# Side-chain requirements of a nanobody designed against ribosomal protein L7Ae

The starting design is a 122-residue nanobody (VHH) that sits across helices, loops and strand residues of ribosomal protein L7Ae from Eubacteriales. All structures and effects described here come from computational prediction, and real binding may differ.

Target sequence: MNNDQHPLLGALGLCRKAGKLLHGYDRVQENALRGKVALVLLTSDASERTVSHMKDACDGIVACEQMPLTSADLAMLTPKPAAVFGVTDEHLAQLCAKYL

Starting design: EVQLVESGGGLVQPGGSLRLSCAASGFTFSDAQMGWFRQAPGQEREFVAWINPDGGRTYYSDSAKGRFTISRDNAKNTVYLQMNSLKPEDTGVYFCAKPQPGPRYRFGEFSWGQGTQVTVSS

Numbering is sequential along each chain and follows no antibody scheme. In CDR3, Y105 lies against target L39, A63, E65 and A97 and hydrogen-bonds to E65, while F107 rests among target G35 to A38, T88 and E90. Binder P99, R106 and F110 touch target I61, E90 and G35, respectively. CDR2 residues W50, R57 and Y59, with framework F47, cover a largely helical patch formed by target Q29, L33, H53, A57 and I61. In CDR1, Q33 hydrogen-bonds to the backbone of target D56.

Each variant is compared with its parent, the best design up to that point.

## 1. Positions 57 and 107

Changing R to S at position 57 and F to A at position 107 sharply decreases predicted affinity. In the parent, R57 touches target H53 and F107 fills the site between target K36 and E90. Both replacements offer less surface, but the variant cannot be placed reliably, and neither change can be singled out.

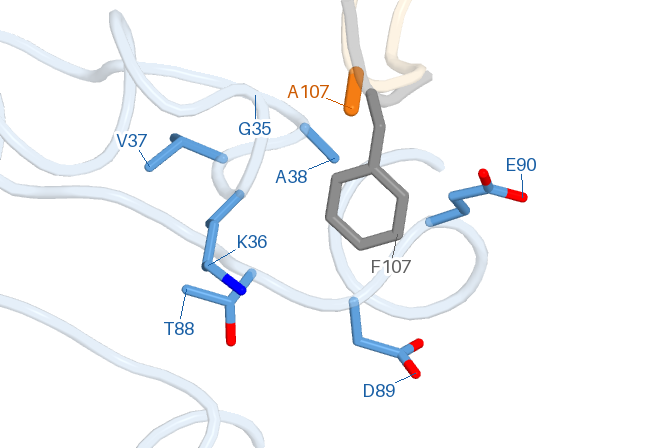
F to A at position 107 near target K36, T88 and E90, with the old side chain gray, the new one orange and target residues blue. These views use one predicted model apiece and draw its polar contacts as dashes; the text follows the consensus of the predictions, so the two can differ.

## 2. Positions 105 and 107

With Y to R at position 105 and F to S at position 107, predicted affinity decreases greatly. CDR3 gives up the rings that lie against target L39 and V37, and no dependable binding geometry emerges. Polar replacements probably suit these nonpolar surfaces poorly.

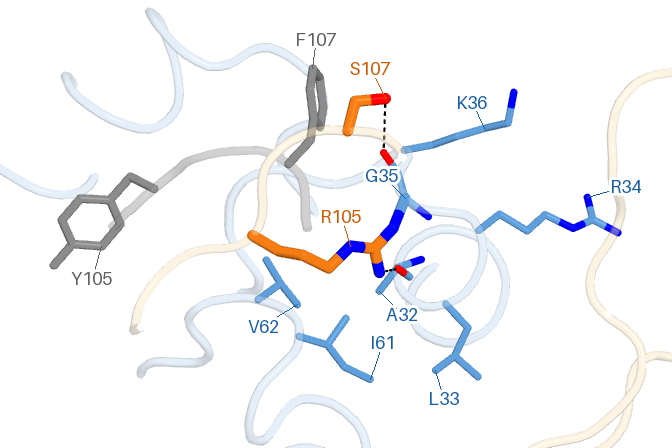
Y to R at position 105 and F to S at position 107, with target L33, G35 and I61.

## 3. Positions 50 and 59

Predicted affinity increases with W to K at position 50 and Y to F at position 59. Like the tryptophan, K50 contacts target L33 and I61, but its amine also hydrogen-bonds to the backbone of target D56 and A57. F59 keeps target A57 and exchanges Q29 for D56. The new bonds may outweigh the contacts lost by binder Q33, R57 and F107, although the changes are not separated. This variant becomes the parent.

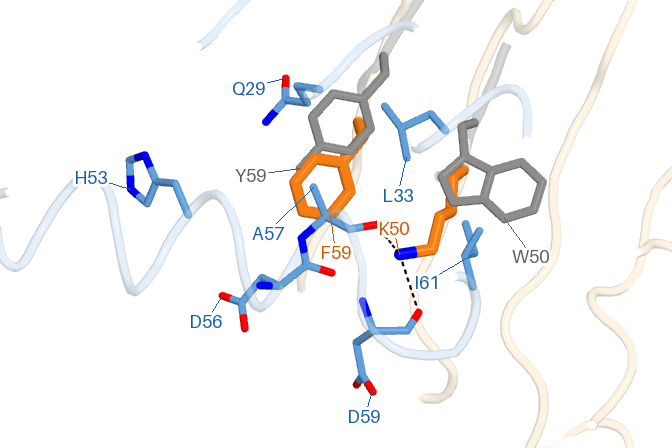
W to K at position 50 and Y to F at position 59, with target L33, D56, A57 and I61.

## 4. Positions 107 and 108

Combining F to G at position 107 with G to A at position 108 decreases predicted affinity. A108 meets target I61, but G107 only grazes the site the ring occupied and loses the backbone hydrogen bond to target E90. Binder Y105 also loses its bond to target E65. Lost packing and a more flexible CDR3 are plausible causes.

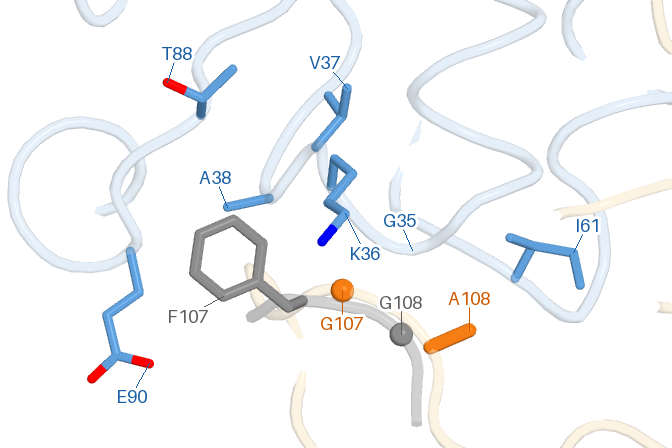
F to G at position 107 and G to A at position 108, with target V37, I61 and E90.

## 5. Position 108

On its own, G to A at position 108 increases predicted affinity. Where glycine only brushes target G35, V37 and I61, alanine sets a methyl group against I61 and may also steady the loop. The change is carried forward, and it points to position 107 as the source of the preceding decrease.

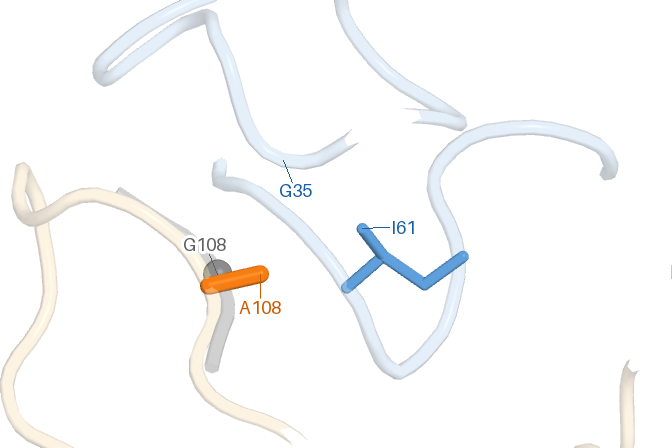
G to A at position 108, with target G35 and I61.

## 6. Positions 33 and 107

Changing Q to I at position 33 and F to A at position 107 leaves predicted affinity about the same. I33 trades a hydrogen bond to target D59 for contact with G60, and A107 retains only target K36 and V37. New framework contacts may compensate: binder F37 reaches target L33, while binder E44 and R45 form a salt bridge and a backbone hydrogen bond with target R34. The parent is retained.

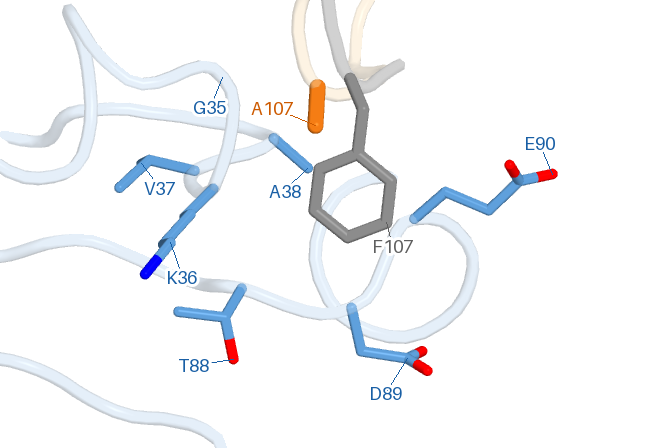
F to A at position 107, with target K36, V37 and E90.

## 7. Positions 50 and 106

Together, K to M at position 50 and R to V at position 106 increase predicted affinity. M50 lies against the nonpolar target L33, and binder Q33 takes over the lysine's hydrogen bonds to the backbone of target D56 and A57. V106 keeps contact with target E90, and binder R57 gains a bond to target S52. This division of polar and nonpolar roles may explain the gain, though neither change is isolated. Both pass into the new parent.

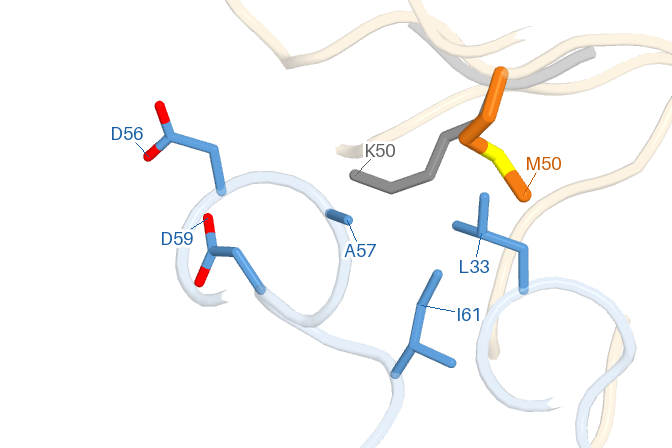
K to M at position 50, with target L33, D56 and A57.

## 8. Positions 50 and 99

Predicted affinity is essentially unchanged by M to K at position 50 with P to V at position 99. K50 bonds to the backbone of target D56, A57 and D59, while binder Q33 releases D56 and A57. V99 loosens the contact with target I61, and the framework contacts rearrange. Lysine and glutamine appear to be alternative donors to the same backbone. The parent keeps M50 and P99.

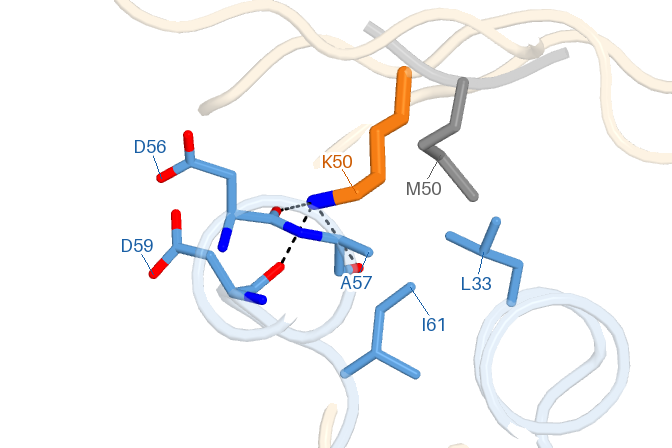
M to K at position 50, with target L33, D56, A57 and D59.

## 9. Position 110

The change of F to M at position 110 decreases predicted affinity. The parent's ring lies against target R34, whereas methionine only skims target L33. A flat aromatic face probably suits the arginine better than a flexible chain does.

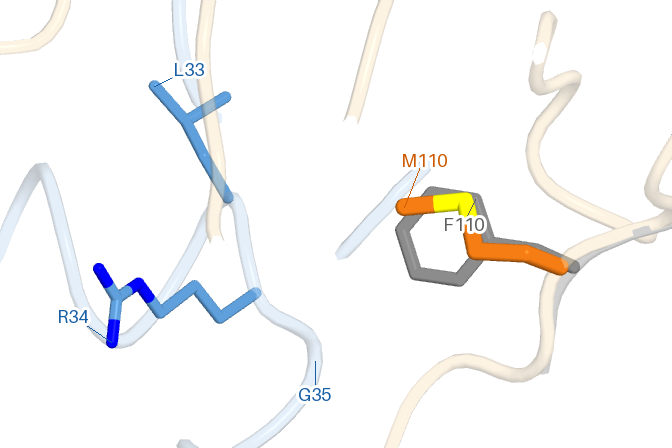
F to M at position 110, with target L33, R34 and G35.

## 10. Positions 59 and 105

With F to H at position 59 and Y to H at position 105, predicted affinity decreases markedly. H59 gains a hydrogen bond to target Q29 but leaves D56, and H105 keeps the bond to target E65 while shifting from A63 to A93. Binder F37 and R57 also lose contacts. Hydrogen bonding by the smaller, more polar rings apparently cannot replace hydrophobic coverage at one or both sites.

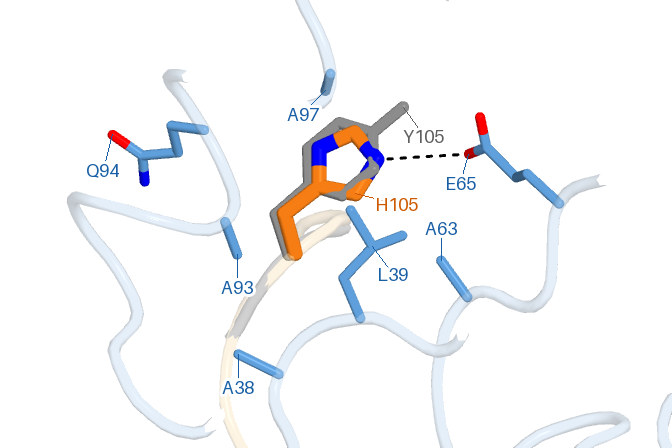
Y to H at position 105, with target L39, A63, E65 and A93.

## 11. Positions 99 and 107

Pairing P to S at position 99 with F to Q at position 107 gives a large decrease in predicted affinity. S99 loses target I61. Q107 bonds to the backbone of target T88 but no longer engages E90. Binder Q33 and R57 lose hydrogen bonds too, suggesting that the disturbance spreads beyond CDR3.

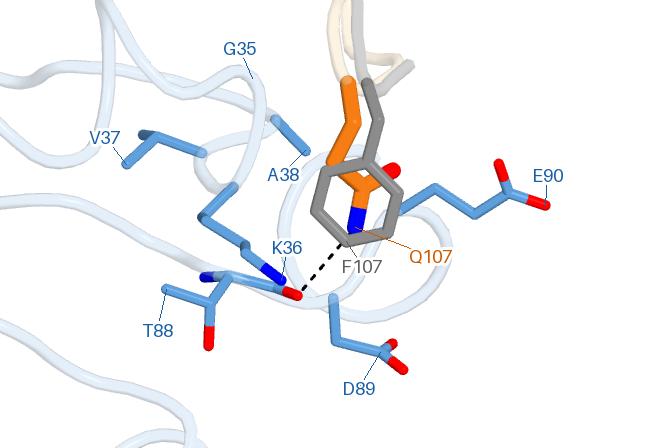
F to Q at position 107, with target V37, T88 and E90.

## 12. Positions 106 and 107

Changing V to R at position 106 and F to G at position 107 strongly decreases predicted affinity. R106 forms a salt bridge with target E90, but G107 leaves the ring's site nearly empty, and binder Y105 loses its bond to target E65. As in variant 4, glycine is the likely liability, and the added charge pair does not offset it.

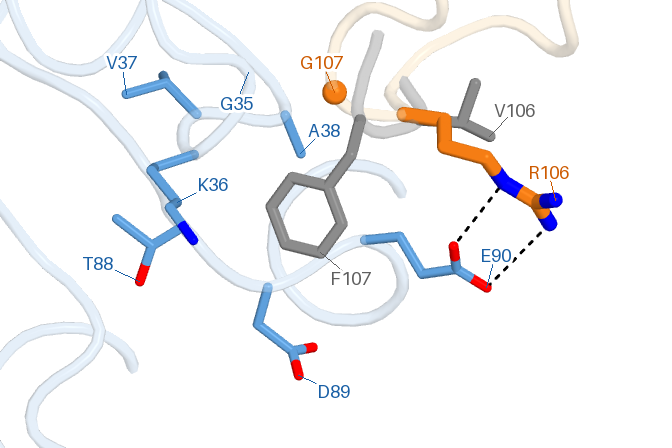
V to R at position 106 and F to G at position 107, with target V37, T88 and E90.

## 13. Positions 33 and 50

For Q to Y at position 33 with M to W at position 50, predicted affinity decreases. Y33 hydrogen-bonds to target D59 and W50 to the backbone of target L33. However, the bonds to the backbone of target D56 and A57 disappear, and binder R57 separates from target S52 and H53. The bulkier pair may hold the binder away from this helix.

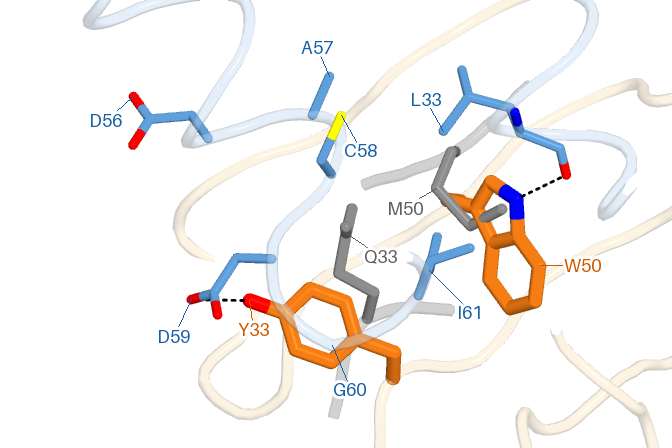
Q to Y at position 33 and M to W at position 50, with target L33, D56, D59 and I61.

## 14. Position 107

Changing F to Y at position 107 makes little difference to predicted affinity. Tyrosine preserves the ring's contacts and the backbone bond to target E90, and adds a hydrogen bond to the backbone of target T88. That bond may only repay the cost of removing water from the hydroxyl. F107 stays in the parent.

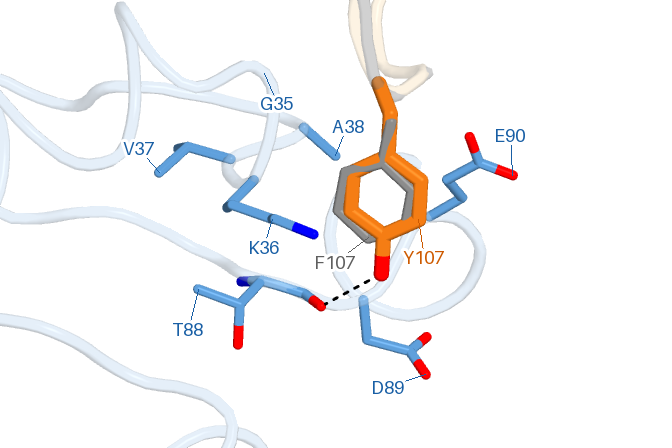
F to Y at position 107, with target K36, T88 and E90.

## 15. Position 33

Alone, Q to I at position 33 greatly decreases predicted affinity. Isoleucine touches target G60 and I61 but cannot reproduce the amide's bonds to the backbone of target D56, A57 and D59. Binder F47 and R57 also lose contacts. The same change may be tolerated in variant 6 because that design has K50 as a donor, a role M50 cannot fill.

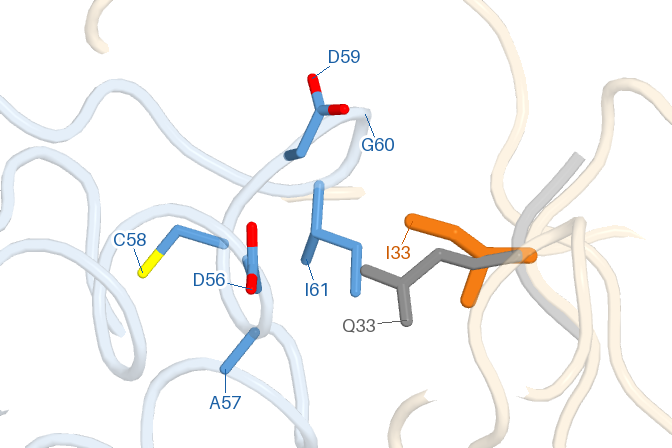
Q to I at position 33, with target D56 to I61.

## 16. Positions 33 and 105

With Q to R at position 33 and Y to R at position 105, predicted affinity decreases steeply. R33 still bonds to the backbone of target D56 and D59, but R105 scarcely reaches target A63. The salt bridge from binder R104 to target E65 is lost, as is the bond from binder F107 to target E90. These contacts suggest that CDR3 suffers most, without excluding a cost at position 33.

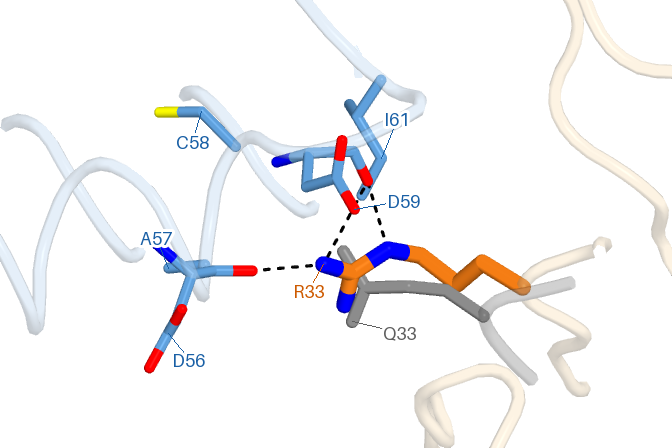
Q to R at position 33, with target D56, A57, D59 and I61.

## 17. Positions 57 and 105

Combining R to F at position 57 with Y to R at position 105 sharply decreases predicted affinity. Phenylalanine cannot make the parent's salt bridge to target D56 or its side-chain hydrogen bonds along that helix, and R105 puts a charge where a ring covered target L39. The modelled placement is too uncertain to define new contacts.

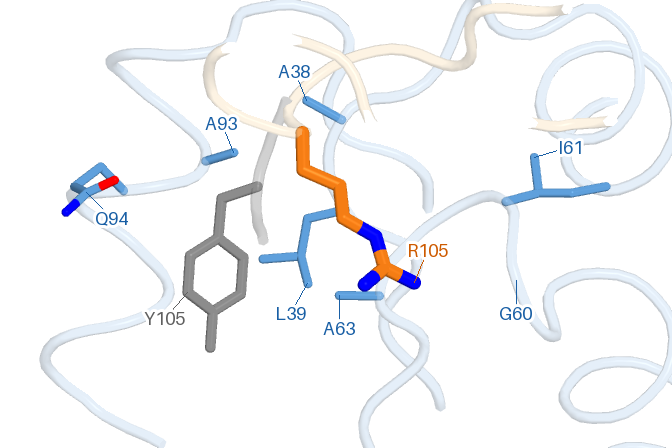
Y to R at position 105, laid onto the parent's pose, with target L39, A63 and A93.

## 18. Positions 59 and 105

Changing F to E at position 59 and Y to V at position 105 produces a large decrease in predicted affinity. The complex is not modelled reliably, so any explanation rests on the parent. Glutamate would sit near the like-charged target D56, and valine is probably too short to span target L39, A63 and A97.

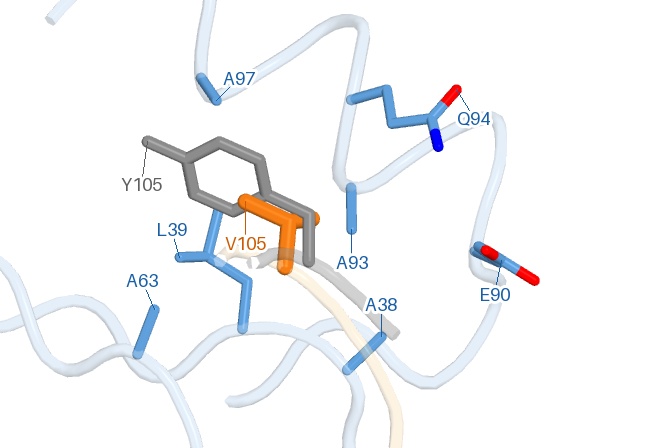
Y to V at position 105, with target L39, A63 and A97.

## 19. Position 108

With A to H at position 108, predicted affinity decreases greatly. Histidine keeps contact with target I61, bonds to its backbone and also reaches target G35, so the contacts do not explain the result. The space may simply suit a small nonpolar group.

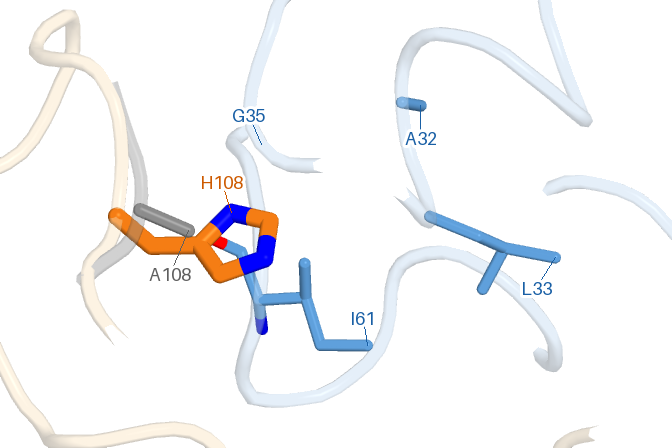
A to H at position 108, with target L33, G35 and I61.

## What the target asks of a binder

Variant 7 is the best design overall, with predicted affinity far above that of the start. It carries W to M at position 50, Y to F at position 59, R to V at position 106 and G to A at position 108.

Final design: EVQLVESGGGLVQPGGSLRLSCAASGFTFSDAQMGWFRQAPGQEREFVAMINPDGGRTFYSDSAKGRFTISRDNAKNTVYLQMNSLKPEDTGVYFCAKPQPGPRYVFAEFSWGQGTQVTVSS

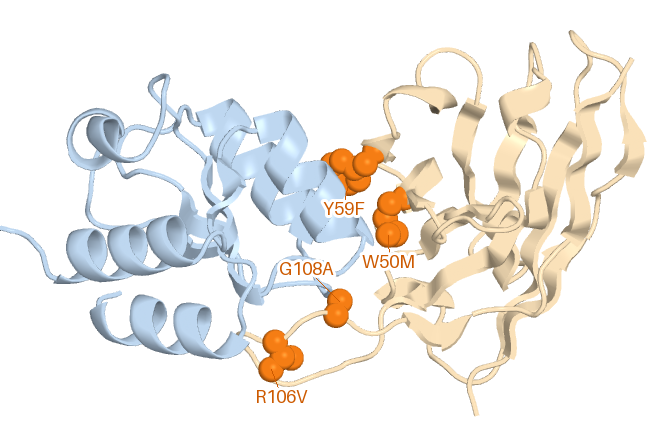
The final complex, with the target pale blue, the binder pale orange and side chains that differ from the start as orange spheres.

The predictions favor an aromatic CDR3: tyrosine at 105 to cover target L39, A63 and A97 and bond to E65, phenylalanine or tyrosine at 107 between target K36 and E90, and phenylalanine at 110 against target R34. At 108, alanine suits target I61 better than glycine or histidine. Binder P99 and V106 add packing, though their individual contributions are unresolved.

On the helical patch, they favor a hydrogen-bond donor for the backbone of target D56 and A57, supplied by binder Q33 when position 50 is methionine, or otherwise by K50. Nearby, binder M50 and F59 give target L33 nonpolar partners, and binder R57 pairs with target D56.

The predictions disfavor leaving that backbone without a donor, placing histidine at 108, or replacing Y105, although Y105 is only ever changed alongside another residue. Removing the ring at 107 is also unfavorable in all but one variant, where new framework contacts may compensate. An added hydrogen bond or salt bridge seldom raises predicted affinity when it comes at the expense of these aromatic contacts.